The target is a bacterial methyl-accepting chemotaxis protein, one of a family of sensors that help cells steer in response to chemicals.

The target sequence: MSDFFPWKDHYATGIPSIDSQHRRLVGLINELFLAMKEGKGNDILGKVLHDLAAYTKTHFAHEEKLFAEHRYPKAAVHIREHQGLVQQVADVSKDLAAGKPVLTLRVMNLLKDWLNTHILGSDQAYAPFLRERGVQ

The starting binder, an 83-residue minibinder: SEAEFLAIQRKYQMAGLKLAQSQLQSDMELRDMKMKGGASDEEIEELKKKHKKKNDKLEKEFKKREKKMEKAFKEYEKEKAAQ

This is the structural model for those sequences.
């Protein structure tokens, strides 16, 4: 059974701490996709989504600390992006708990946006800046 | 019946998952082609055309399942109200 987002080495930022967190996040995203594909109930989907939400916040806190420590010039824009993604995950979690019937498409669009915009977009943009400063 | 509604709902969910996965795969294939370099404008356009054809077909199926799901939900609600 294929993953929603198969990890490839060229997706790495070259910053080991970030790459480890990205791999964990991708794993959670693929786990949520598999649970939906297998028709798991809301209790199981809610648990996986909760784990994804919690680890997303951990990852964003790590990035924001690095932005502050190294004065990343685009920190404010990136932090606004973080706030939007956290809100979207929270909204989906609330609707899942309520058992709403259109959840699958909304969750999948959220996961696509998460991957394309953040992991493969904004996080790649900061990578040269933090690498130049020796971030591991 | 409830069983019929749930079966239709399941097919709708699966069509949505299939469409979303294909759209992401399309995005990733295009990204991978551009990162490797050396692809001509013609090669990039052919890949986009391939993706569009596949994703349009899946979107049509998804919309078909969406309509069936909406109809089935209305019938299910009507049956429950009659009980």
């Amino acid at each position: 059974m294929s993953d929603f987002f198969p990890w490839k080495d060229h997706y790495a930022t070259g910053i080991p701490s970030i790459d480890s967190q990205h791999r964990r996040l991708v794993g959670l995203i693929n786990e949520l996709f598999l649970a939906m594909k297998e028709g798991k109930g809301n209790d199981i989907l809610g648990k996986v989504l909760h784990d994804l939400a919690a680890y997303t916040k951990t990852h964003f806190a790590h990035e924001e600390k690095l932005f502050a420590e190294h004065r990343y010039p685009k920190a404010a824009v990136h932090i606004r992006e973080h706030q939007g993604l956290v809100q979207q995950v929270a909204d989906v979690s609330k609707d899942l708990a309520a058992g709403k019937p259109v959840l699958t498409l909304r969750v999948m669009n959220l996961l696509k946006d998460w991957l394309n915009t953040h992991i493969l977009g904004s996080d790649q943009a900061y990578a040269p800046f933090l690498r130049e400063r020796g971030v591991q | 019946s409830e069983a019929e509604f749930l079966a239709i709902q399941r097919k709708y969910q699966m069509a949505g998952l299939k469409l979303a996965q294909s759209q992401l795969q399309s995005d990733m294939e295009l990204r991978d082609m551009k990162m490797k370099g050396g692809a001509s404008d013609e090669e990039i356009e052919e890949l986009k055309k391939k993706h569009k054809k596949k994703n349009d077909k899946l979107e049509k199926e998804f919309k078909k399942r969406e309509k069936k799901m909406e109809k089935a939900f209305k019938e299910y609600e009507k049956e429950k109200a009659a009980q």

The site combines target loop residues, including D3, F4, F5 and P101, with helical stretches around F33 to K37 and T104 to L120. The binder meets it mainly through its first helix. Every structure and binding effect here is computed, not measured. Each candidate is made from the best design so far, the baseline, and compared with it.

The first candidate makes two replacements, M14Q and Q21L. Binder M14 rests against target K37, while Q21 hydrogen-bonds to the backbone of target D3 and touches F4 and F33. The pair scores far below the baseline. The model cannot place it reliably, perhaps because leucine cannot make that hydrogen bond, though either replacement could be responsible.

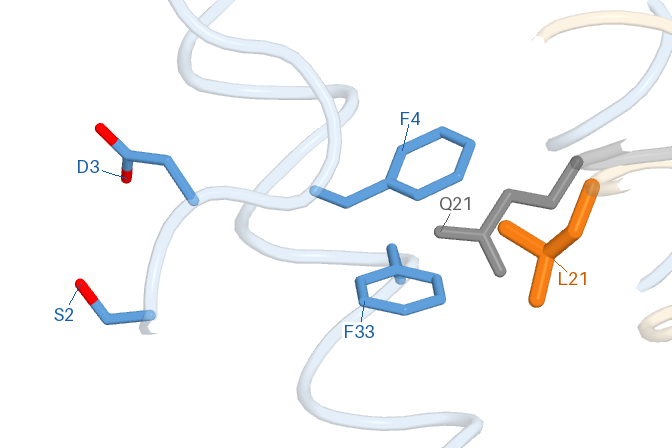
Q21L near target D3, F4 and F33, with the old side chain gray, the new one orange and target residues blue. Here and below, any dashes link polar atoms that lie close in one sampled model; the description keeps to bonds found in a majority of the models.

Next come L24E and M28I. Binder L24 lies against target F4, F5 and K112, and M28 against F5 and L120. This candidate is predicted to bind far more weakly, with no dependable binding mode. A charge beside aromatic rings is probably costly, and isoleucine may lack methionine's reach.

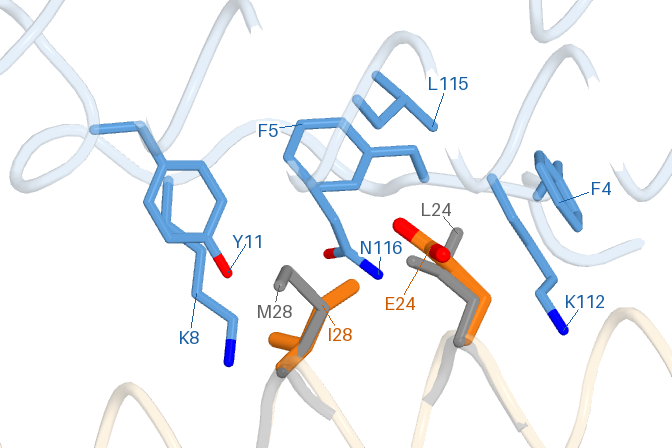
L24E and M28I, overlaid on the baseline pose, near target F4, F5 and K112.

Q21I changes only the binder glutamine that bonds to target D3 and leans on F4 and F33. By the model, it is much less likely to bind. Its position on the target becomes uncertain. Isoleucine might suit the aromatic neighbors, but it offers the backbone no polar partner.

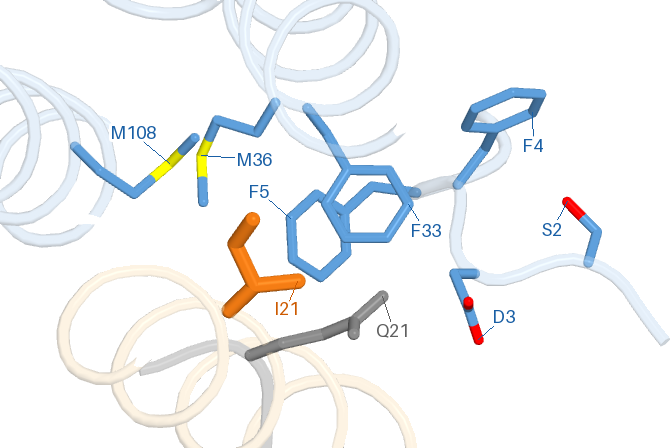
Q21I among target D3, F4, F5 and F33.

Q21L now appears alone, replacing the same link to the target's D3 backbone. It is predicted to diminish binding sharply and yields no trustworthy complex. This replacement is therefore enough to account for the first candidate's result. Two hydrophobic side chains faring alike suggests that glutamine's amide is what matters.

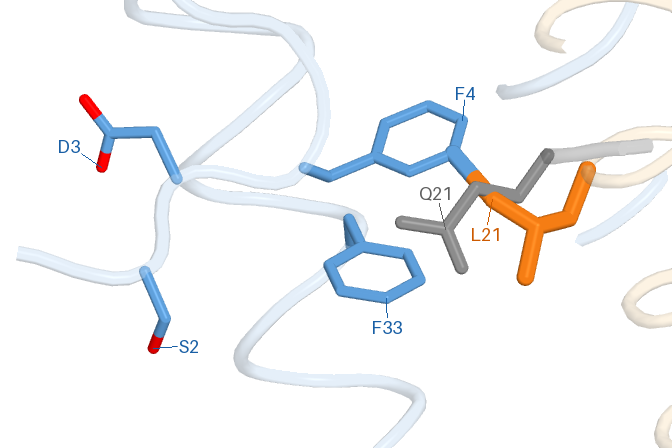
Q21L beside target S2, D3, F4 and F33.

M14P and A20E alter the binder residues touching target K37 and M108, respectively. Together they score far below the baseline. No clear arrangement emerges. Proline tends to disrupt a helix, and glutamate brings bulk and charge to a hydrophobic contact, so both are suspects.

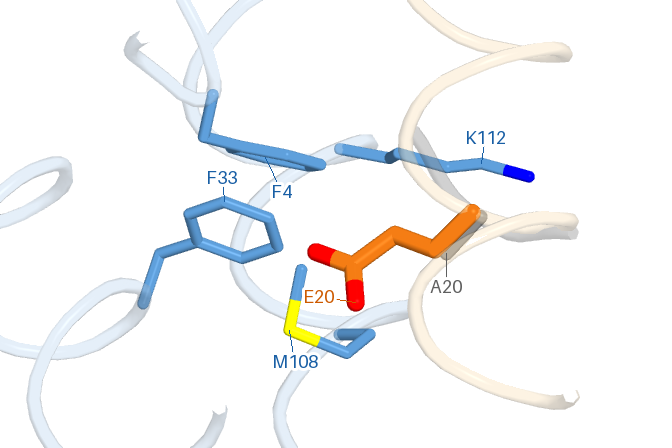
A20E, overlaid on the baseline pose, near target F4, M108 and K112.

The next candidate combines Q9E and L17I. Binder Q9 only grazes target P101, whereas L17 nestles among F33, M36, K37, T104 and M108. The pair is predicted to bind more tightly and becomes the baseline. E9 brushes target N42 and V102, and I17 keeps only F33 and M36. Binder A20 now reaches target F4 and Q21 bonds to its backbone, while R31 leaves L120. The helix may have settled into a better position, though neither replacement can be credited alone.

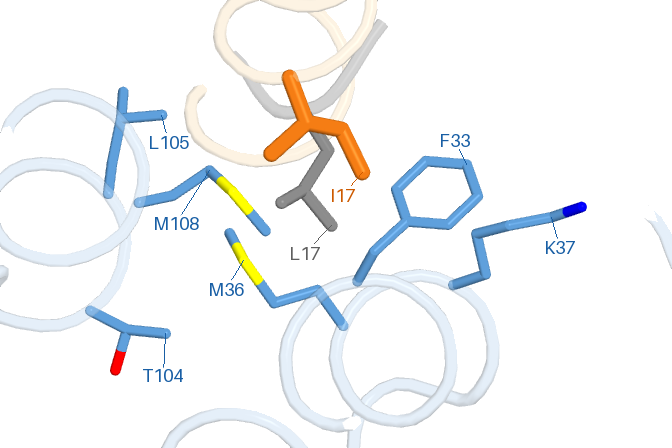
L17I among target F33, M36, K37, T104 and M108.

D27F replaces a binder aspartate that hydrogen-bonds to target N116. Predicted binding is far weaker. The ring still touches N116 but cannot make the bond, and binder R31 loses a hydrogen bond to the same residue. Despite a new bond from binder Q13 to the target's L105 backbone, the loss of polar partners for N116 probably dominates.

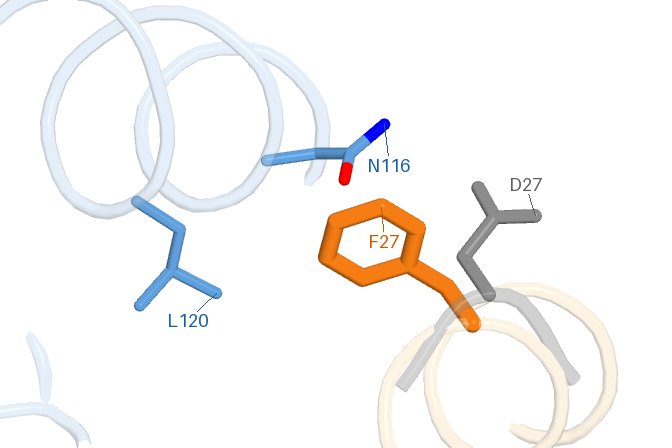
D27F beside target N116 and L120.

R10H and F73L arrive together. Binder R10 bonds to the backbone of target M36 and K37 and touches G39, while F73, on the second helix, sits against target P101. This candidate scores above the baseline, and both replacements carry forward. Binder H10 only skims the arginine's former partners, and L73 keeps P101. The contacts do not explain the gain, but arginine's bonds appear dispensable.

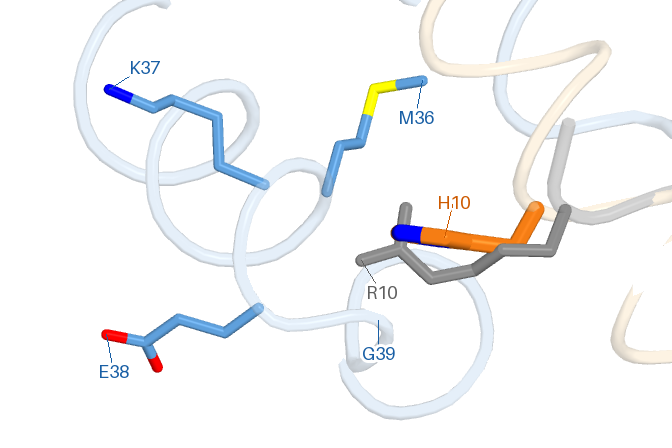
R10H near target M36, K37 and G39.

Then come Q13T and E77I. Binder Q13 now touches target M36 and hydrogen-bonds to N42, and E77 has only a faint contact with P101. The candidate scores about level with the baseline, which stays. T13 lightly meets target M36, T104 and L105, I77 makes no lasting contact, and binder E9 gains contact with V102. The bond from position 13 to N42 seems not to be essential.

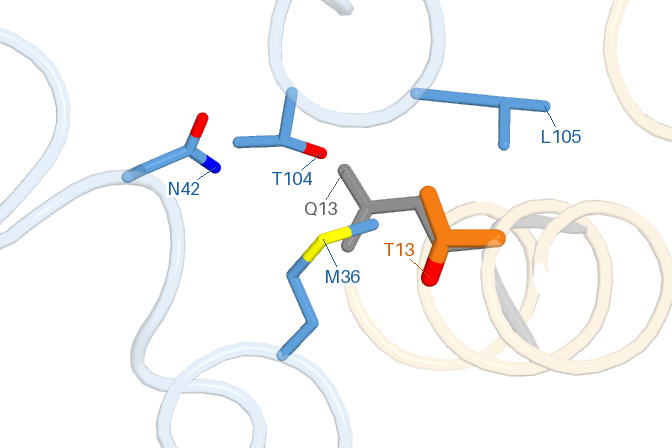
Q13T near target M36, N42, T104 and L105.

L24Y and D32W introduce aromatic rings. Binder L24 contacts target F5, K112 and N116, while D32 just reaches target H10. The model rates this candidate far less likely to bind and finds no reliable placement. Tyrosine may crowd the space that leucine fills, although the tryptophan could also be at fault.

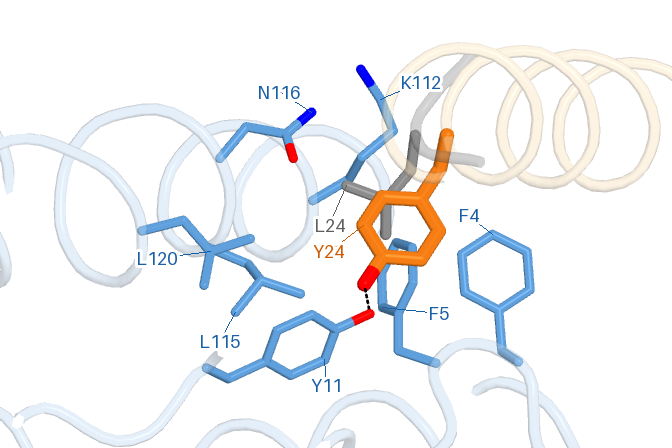
L24Y among target F4, F5, K112 and N116.

Q13W replaces the binder glutamine between target M36 and N42. Its score falls far below the baseline's. The binder has no well-defined seat, plausibly because tryptophan is too large for this spot.

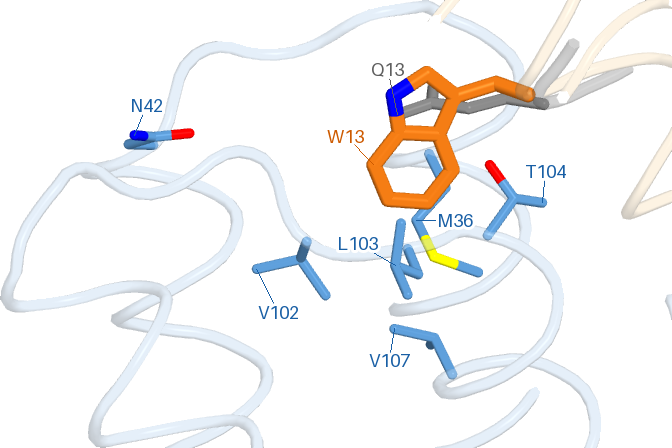
Q13W near target M36, N42, V102 and T104.

R31L changes a binder arginine that hydrogen-bonds to both the backbone and side chain of target N116. The replacement is predicted to diminish binding greatly. No convincing complex forms in the model. Leucine is shorter and nonpolar, so losing those bonds is the likely cause.

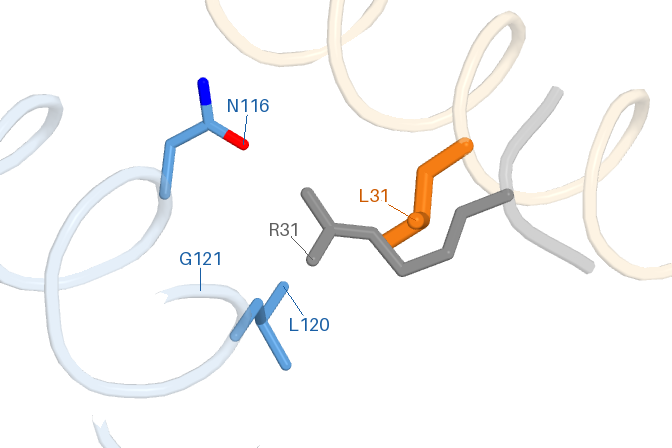
R31L near target N116, L120 and G121.

A20V enlarges the binder alanine lying against target F4 and K112. It is predicted to bind much more weakly. Valine keeps both neighbors and binder L24 gains target L115, but binder Q21 loses its bond to the D3 backbone and R31 loses one to N116. The added bulk may nudge the helix away from these polar anchors.

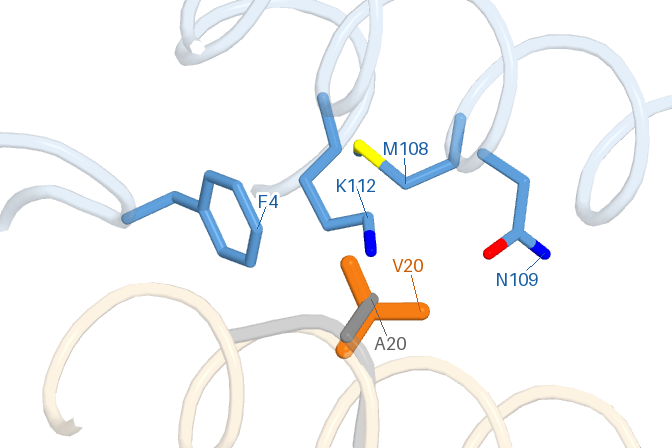
A20V among target F4, M108, N109 and K112.

A20Q, paired with E77S, revisits the binder alanine beside target F4 and K112 and the glutamate that grazes P101. The result scores far below the baseline. Q20 contacts target M108 and hydrogen-bonds to N109 instead, while S77 has no consistent partner. The new bond apparently cannot make up for the lost close fit, though the serine's effect is not isolated.

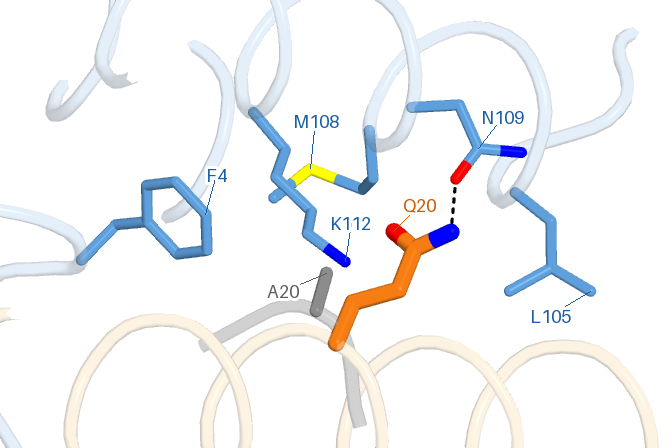
A20Q near target F4, M108, N109 and K112.

E9A and R31Y replace binder residues that hydrogen-bond to target N42 and N116, respectively. By the model, this candidate is less likely to bind. A9 loses steady contact, while Y31 settles against target H10, Y11 and L120. Contacts shift along the helix too, with binder A20 trading target F4 for M108. Tyrosine's packing may partly offset the missing bonds, but the two replacements cannot be separated.

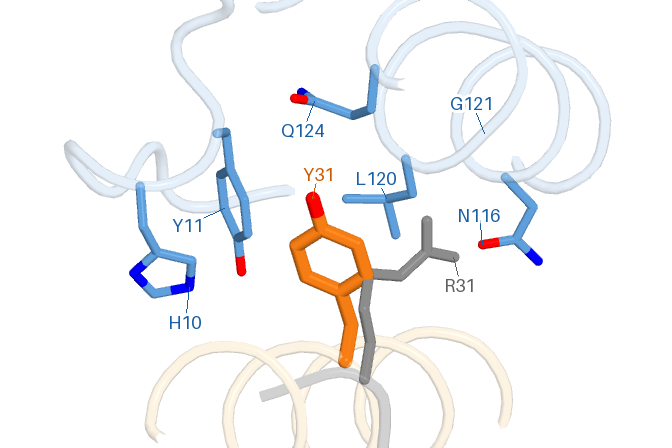
R31Y among target H10, Y11, N116 and L120.

Q13N shortens the binder side chain that touches target M36 and bonds to N42. It is predicted to boost binding and becomes the baseline. Asparagine keeps M36 and gives up the N42 bond. No new contact explains the gain, but a compact polar residue may fit more easily, consistent with the threonine and tryptophan results.

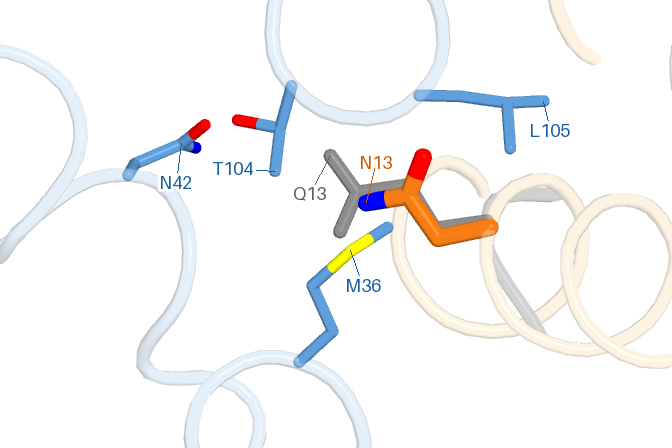
Q13N near target M36, N42, T104 and L105.

E9Y and N13I follow, replacing binder E9, bonded to target N42, and N13, resting on M36. Predicted binding is much weaker, and the binder's placement is unresolved. Tyrosine may disrupt the N42 contact, or isoleucine may be too bulky and nonpolar for position 13.

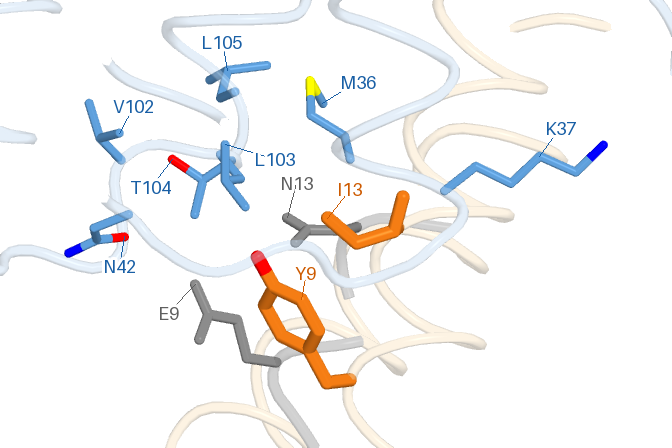
E9Y and N13I near target M36, N42, V102 and T104.

A20P and L73P put a proline in each of two binder helices, where A20 meets target F4 and K112 and L73 meets P101 and V102. This candidate scores far below the baseline. The model offers no credible complex, probably because proline lacks the backbone NH that helical hydrogen bonding needs.

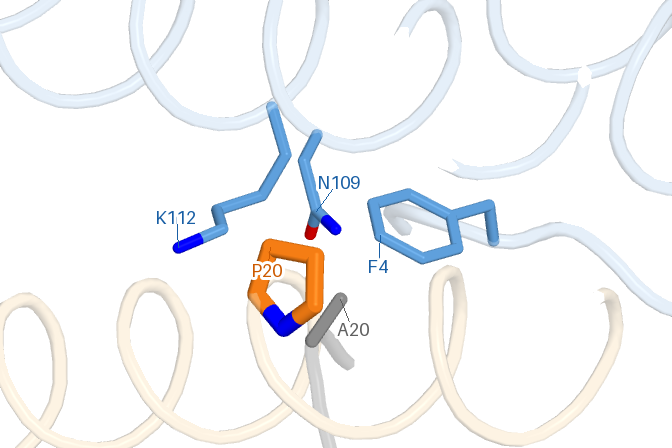
A20P, overlaid on the baseline pose, near target F4, N109 and K112.

The best design overall carries Q9E, R10H, Q13N, L17I and F73L. It scores far above the starting binder, and its interface is predicted with confidence.

Its sequence: SEAEFLAIEHKYNMAGIKLAQSQLQSDMELRDMKMKGGASDEEIEELKKKHKKKNDKLEKEFKKREKKMEKALKEYEKEKAAQ

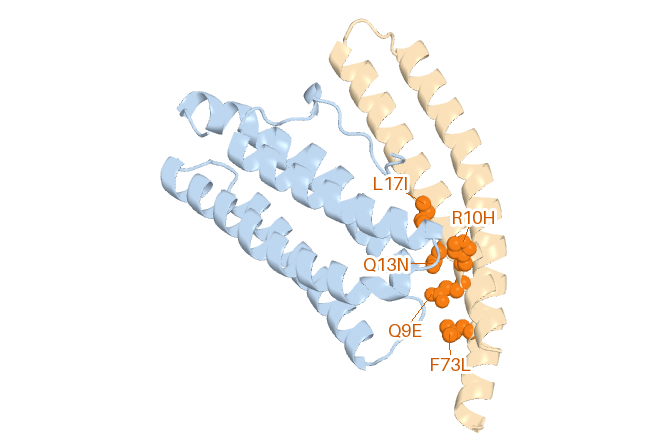
The final complex, with the target pale blue, the binder pale orange and the side chains that differ from the start as orange spheres.

For this target, the predictions favor a helix held by polar anchors with closely fitted packing between them. The best-supported anchors are binder Q21, whose amide meets the backbone of target D3 and F4, and binder D27 and R31, which hydrogen-bond to target N116. Position 20 favors a tiny alanine against target F4 and K112, and position 13 a compact polar asparagine beside target M36.

With support only from paired replacements, the model also favors binder E9 at target N42, I17 against F33 and M36, L24 and M28 around F5, and L73 on P101 and V102. The predictions argue against hydrophobic substitutes for the polar anchors, added bulk at binder positions 13 and 20, and probably prolines within the helices.